The site on this LuxR family transcriptional regulator from Plesiomonas shigelloides poses a problem of mixed chemistry. Its largely helical surface sets nonpolar side chains beside arginines and lysine, so a binder has to cover greasy patches while leaving charged groups paired or in water.

Target sequence: MILQDLRDLLQKHGRMTRKDLARQLNSSEDGVDAMLQVWMRKGRVSKDEQKVCGGSCCGAAQEVYYRWLDAQGIALVVRH

Starting nanobody (VHH): QWQLVESGGGLVQAGGSLRLSCTASGFTFSLAVMGWYRQTAGNEREWVAYILIGGAIAYADSVKGRFTISRDNAKNTVYLQMNSLKPEDTAVYYCAAIDPDPYASRDGLEYYWGQGTPVTVSS

Structure prediction before any mutation:
Amino acid sequence: MILQDLRDLLQKHGRMTRKDLARQLNSSEDGVDAMLQVWMRKGRVSKDEQKVCGGSCCGAAQEVYYRWLDAQGIALVVRH
Amino acid sequence: QWQLVESGGGLVQAGGSLRLSCTASGFTFSLAVMGWYRQTAGNEREWVAYILIGGAIAYADSVKGRFTISRDNAKNTVYLQMNSLKPEDTAVYYCAAIDPDPYASRDGLEYYWGQGTPVTVSS
């Protein structure tokens, strides 16, 4: 299951670039973005975009990372 | 209870086209992630395509550019238009619904499957 594979990779590594996720799953970066919306809506994944120019440089290359969120978000929901 | 019924499979020559349909009942269709998987004999089910609630779409590399997924929320139906079919596309095609409902397990997904519709592409 591709969605579970995405979860398992992010759980194992904690954080991965979109490029690495797409490579390991034989999918496109656009496909990874789309599929991870499922996990983001559940509050289990966050997306981070970082510029690589070391400043407020517009037009610099961007790296997109996805991170698995820890139990703090889960604990807040469960404690009710 | 969720029910998914696939249709539109059959025999087609290589280079041909088929359109699969999957009609859903027993849930709020517009709130489900819909998709297609396929399975060849002796292998695990292979992901083909998803269409998300917001309309975002993802395809497996092996079908990108040839297959198109779409949904009609008024008819509770998801479609897979398959063009430029190849013999390696021969499989049983399964409709899948994934419930992102917060009632489901936080770390898991609830998958609902149709019965499958066989597709054979002759060379």

All structures and effects on binding here are computed, not measured. Numbering is sequential along each chain and follows no antibody scheme. Each variant edits the incumbent, the best binder so far, and is compared with it.

## G54N and Y111F

With G54N in CDR2 and Y111F in CDR3, the predicted interaction weakens. One edit puts an amide on a flexible glycine, and the other removes a ring hydroxyl. Neither this variant nor the start is placed reliably on the target, so contacts offer no explanation. The start remains the incumbent.

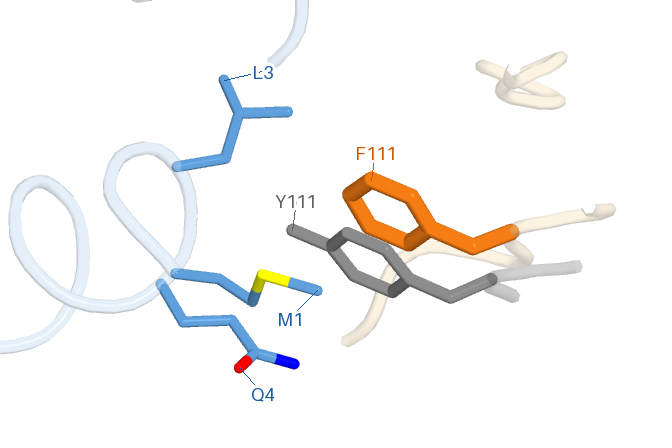
Y111F near target M1, L3 and Q4, with the old side chain gray, the new one orange and target residues blue. Dashes in these pictures mark polar contacts in a single prediction; a bond that most other predictions lack is treated as absent in the text.

## D107S and Y111W

Pairing D107S with Y111W seems to hurt modelled binding. CDR3 loses a negative charge and gains a larger aromatic ring. The binding geometry stays uncertain, and neither edit is kept.

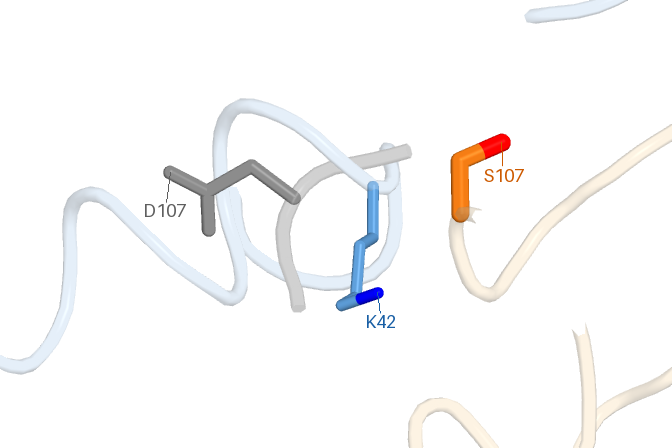
D107S near target K42, with the old binder overlaid on the new pose.

## Y59H and L109E

The Y59H and L109E variant is predicted to bind more loosely than the incumbent. CDR2 receives a smaller, more polar ring, and CDR3 trades a hydrocarbon for an acid. There are again no dependable contacts to interpret, and the start stands.

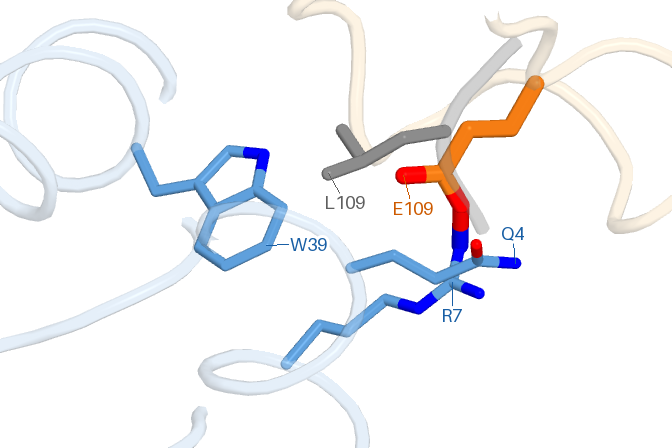
L109E near target Q4, R7 and W39, with the old binder overlaid on the new pose.

## L52I and P102S

For L52I with P102S, the computed verdict is strongly favorable. The nanobody now takes a defined position: I52 in CDR2 rests against target A34 and V38, and S102 in CDR3 has a backbone hydrogen bond with target K42. Isoleucine may fit the helix better, and losing proline may free the loop, but their shares cannot be separated here. This variant becomes the incumbent.

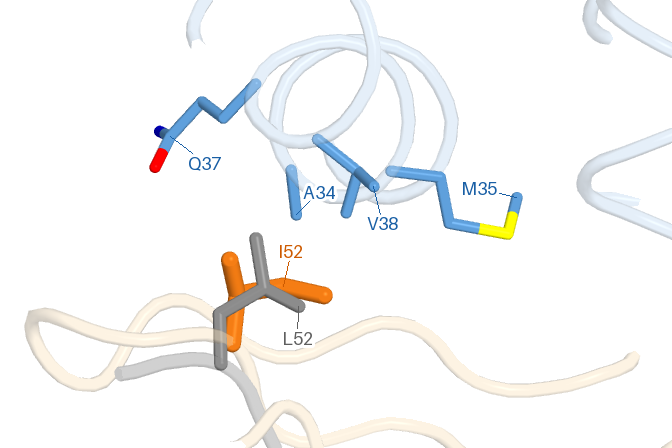
L52I beside target A34, M35, Q37 and V38.

## Y59L and D107Y

Per the model, Y59L with D107Y probably impairs recognition severely. In the incumbent, Y59 has a backbone hydrogen bond with target S27, while D107 has one with target R7 and a salt bridge to target R44. Tyrosine cannot supply that charge, which may be part of why the variant has no settled placement. Both edits are dropped.

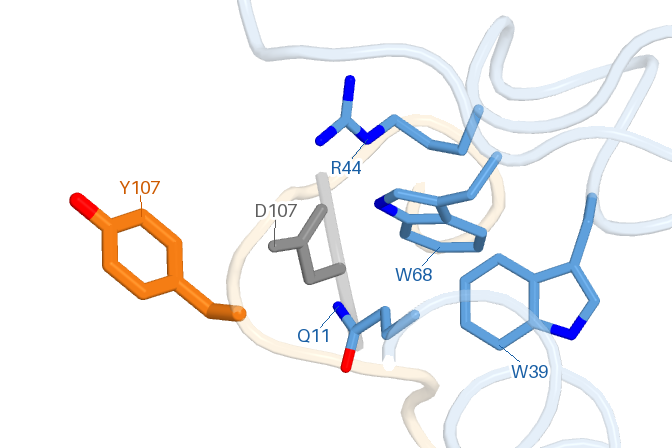
D107Y overlaid on the earlier pose, near target Q11, W39, R44 and W68.

## I57V and D107E

In the I57V and D107E variant, the predicted interaction is much weaker, and its geometry becomes uncertain. I57 in CDR2 only grazes target D30, G31 and A34. Glutamate keeps the charge of D107 but adds a methylene, so the pairing with target R44 may depend on reach, although I57V could also contribute. Neither is kept.

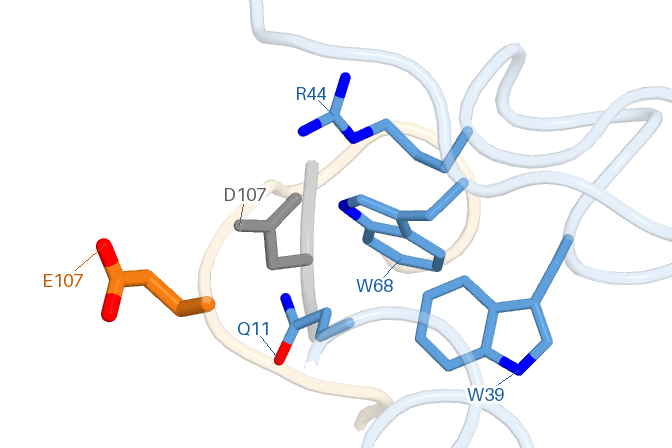
D107E overlaid on the earlier pose, near target Q11, W39, R44 and W68.

## Y111F

Y111F alone seems to hurt modelled binding badly. Binder Y111 lies against target M1, and without its hydroxyl the complex is no longer well defined. Phenylalanine could offer similar packing, so that contact does not explain the size of the loss. Tyrosine stays.

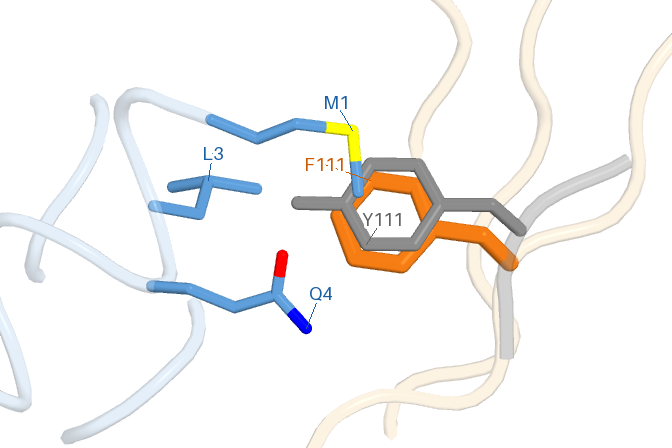
Y111F near target M1, L3 and Q4.

## L109I

L109I is predicted to bind far more loosely than the incumbent. Binder L109 nestles against target L3, W39 and K42, whereas the variant cannot be positioned reliably. Moving the branch toward the backbone may spoil a close fit despite the similar hydrophobicity. Leucine stays.

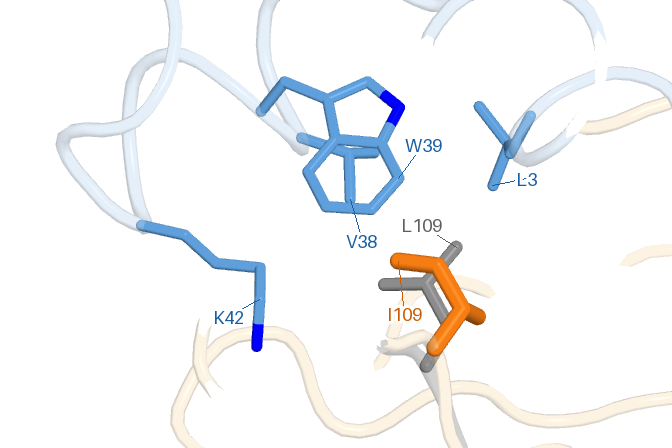
L109I near target L3, V38, W39 and K42.

## A32L

For A32L in CDR1, the computed verdict is favorable. Neither alanine nor leucine touches the target consistently, so contacts do not explain the gain. The larger side chain might support the neighboring loops. A32L joins the incumbent.

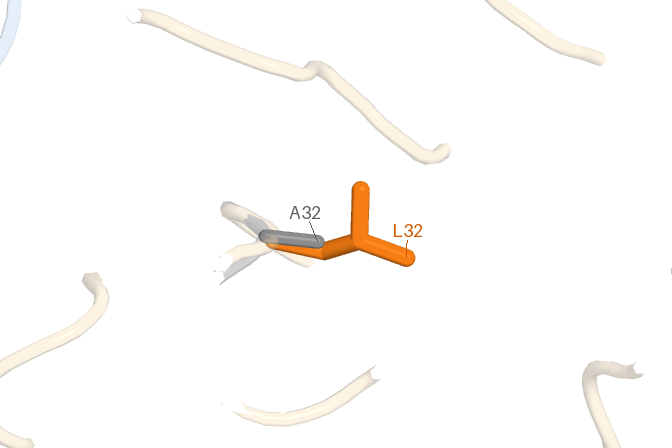
A32L, with no target residue near enough to draw.

## G54S and S105T

Per the model, G54S with S105T probably enhances recognition. In CDR2, S54 adds a hydrogen bond to target Q37 where glycine has no lasting contact. In CDR3, the backbone hydrogen bond between S105 and target K42 gives way to a glancing touch from T105. The new bond is a plausible source of the gain, though neither edit is tested alone. Both are carried forward.

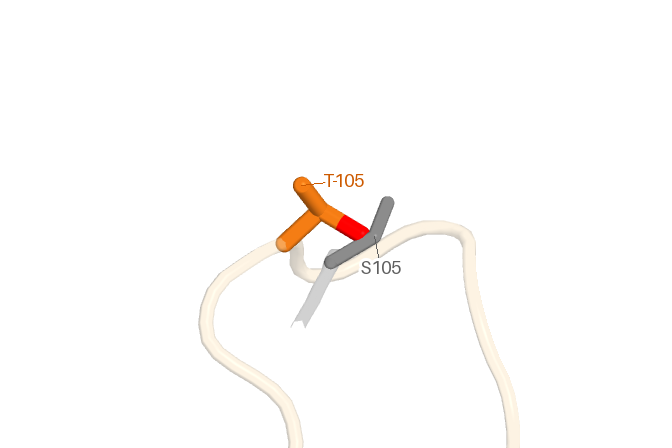
S105T, with no target residue near enough to draw.

## I52V

In the I52V variant, the predicted interaction is roughly preserved. The shorter valine still meets target A34 but loses V38. Meanwhile binder V33 picks up target V38, and binder D101 settles against target R41, which may compensate. The incumbent keeps I52.

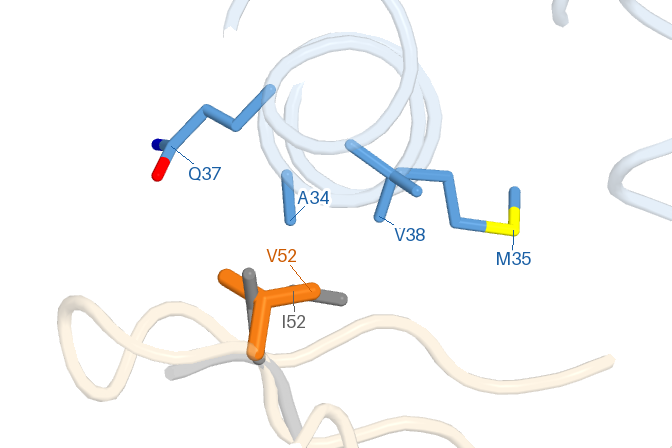
I52V beside target A34, M35, Q37 and V38.

## I52L

I52L seems to hurt modelled binding and is not kept. Like valine, leucine retains target A34 and loses V38, but no replacement contacts appear. Isoleucine and valine both branch at the beta carbon, which suggests that shape matters more than volume against this helix.

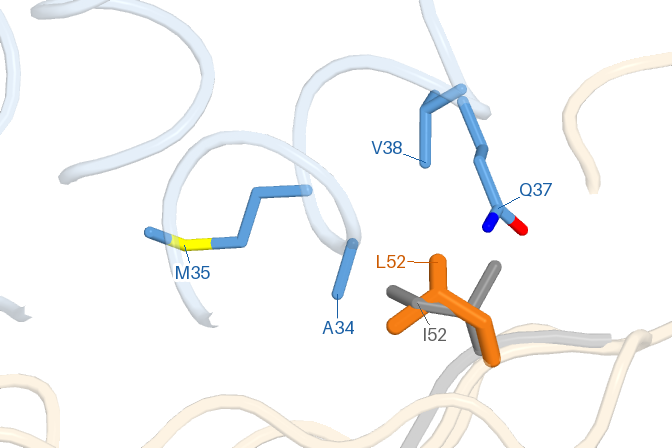
I52L beside target A34, M35, Q37 and V38.

## Y111V

Y111V is expected to bind far more loosely than the incumbent. Valine still touches target M1, but binder Y50 loses its packing against target M35, and binder Y59 and P100 lose backbone hydrogen bonds with target S27 and K42, respectively. Together with Y111F, this suggests that the whole tyrosine helps organize the wider interface. Y111 stays.

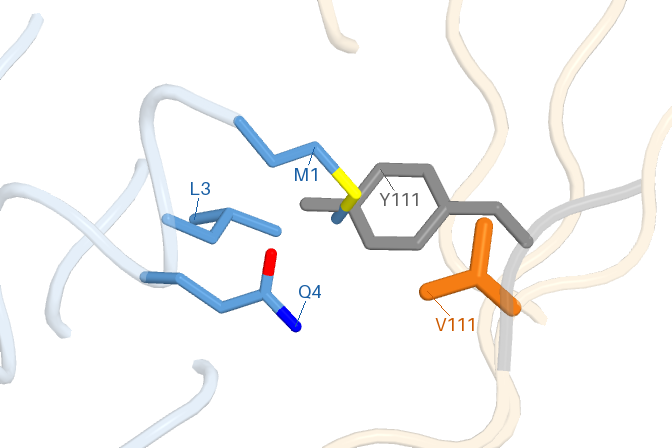
Y111V near target M1, L3 and Q4.

## I53E and L109W

For I53E with L109W, the computed verdict is strongly unfavorable, and no dependable arrangement emerges. In the incumbent, I53 in CDR2 leans on target R41, and L109 meets target L3, W39 and K42. Tryptophan may be too bulky for a spot that also disfavors isoleucine, though the new acid may share responsibility. Both are dropped.

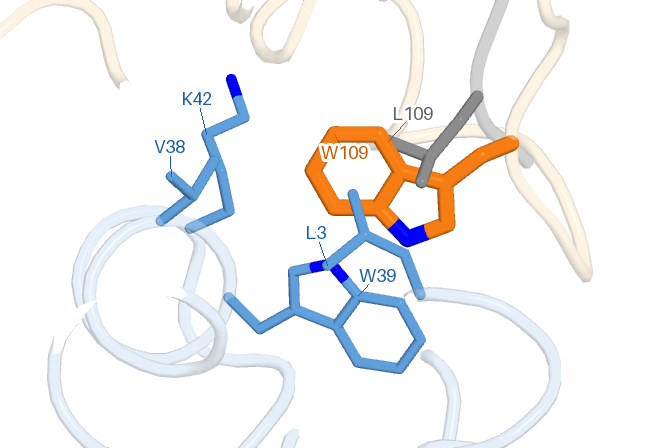
L109W near target L3, V38, W39 and K42.

## I52L and R106P

Per the model, I52L with R106P probably impairs recognition. L52 again misses target V38. In CDR3, R106 hydrogen-bonds to the backbones of target K42, G43 and A71 and lies against target R44 despite their like charges. Proline removes that repulsion but keeps only the packing. Since I52L is unfavorable alone, the effect of proline is unclear. The incumbent stands.

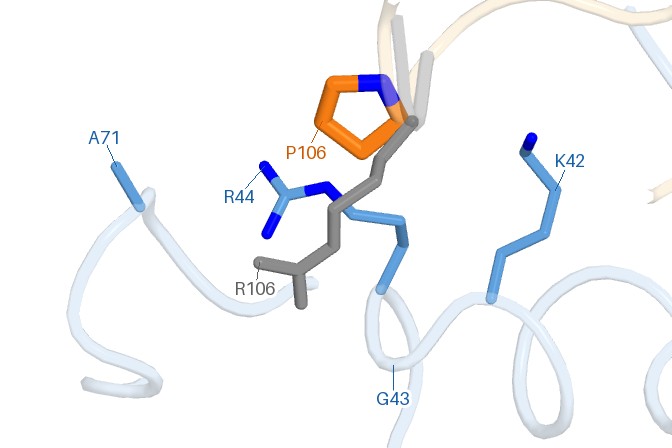
R106P near target K42, G43, R44 and A71.

## I53E and P100W

With I53E and P100W, the predicted interaction weakens. E53 keeps the packing against target R41 and adds a salt bridge, but binder D101 loses its own bridge to that arginine. In CDR3, W100 covers target V38, R41 and K42, yet lacks the backbone hydrogen bond that P100 has with K42. The added contacts may simply displace better ones. Neither edit is kept.

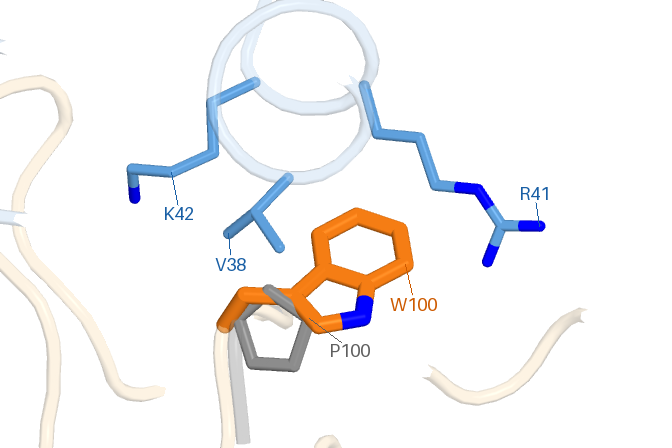
P100W near target V38, R41 and K42.

## A58Q and P100E

A58Q with P100E seems to hurt modelled binding severely, leaving the placement unresolved. A58 in CDR2 sits against target G31 and M35, where glutamine may not fit. P100 contacts target R41 and K42, and although glutamate complements their charge, it gives up proline's rigidity. Either edit could be responsible, and both are dropped.

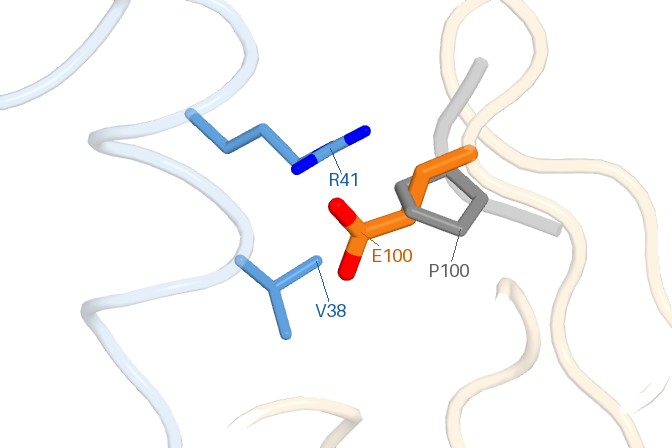
P100E overlaid on the earlier pose, near target V38 and R41.

## The final design

The best design carries A32L, L52I, G54S, P102S and S105T. It is predicted to bind far better than the start, with a confidently modelled interface.

Final sequence: QWQLVESGGGLVQAGGSLRLSCTASGFTFSLLVMGWYRQTAGNEREWVAYIIISGAIAYADSVKGRFTISRDNAKNTVYLQMNSLKPEDTAVYYCAAIDPDSYATRDGLEYYWGQGTPVTVSS

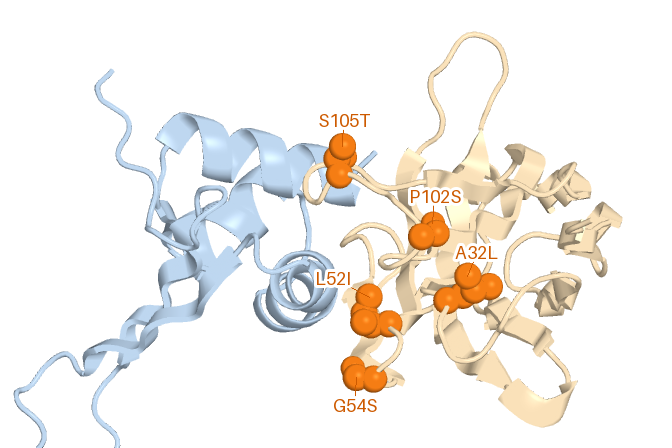
The final complex, with the target pale blue, the binder pale orange and side chains that differ from the start as orange spheres.

## What the predictions favor

Along the target helix from G31 to K42, the predictions favor compact, closely fitted CDR2 side chains: beta-branched isoleucine or valine at 52, in a design that also has nonpolar I53, small A56 and A58, and S54 bonding to target Q37. Binder aromatics Y37, W47, Y50, Y111 and W113 cover the target's nonpolar N-terminus, with W47 and Y50 also reaching target M35. Leucine is preferred to alanine at binder position 32, without steady contact.

In CDR3, the favored design sets L109 against target L3, W39 and K42, pairs D101 and D107 with target R41 and R44, respectively, and holds target K42 through backbone hydrogen bonds involving P100, R106 and G108.

The clearest things to avoid in the binder are leucine at 52, isoleucine at 109, and phenylalanine or valine at 111. Replacing I53, P100 or D107 also looks unfavorable, though only paired edits support this. At this site, neither a conservative substitution nor an added salt bridge guarantees that predicted binding survives.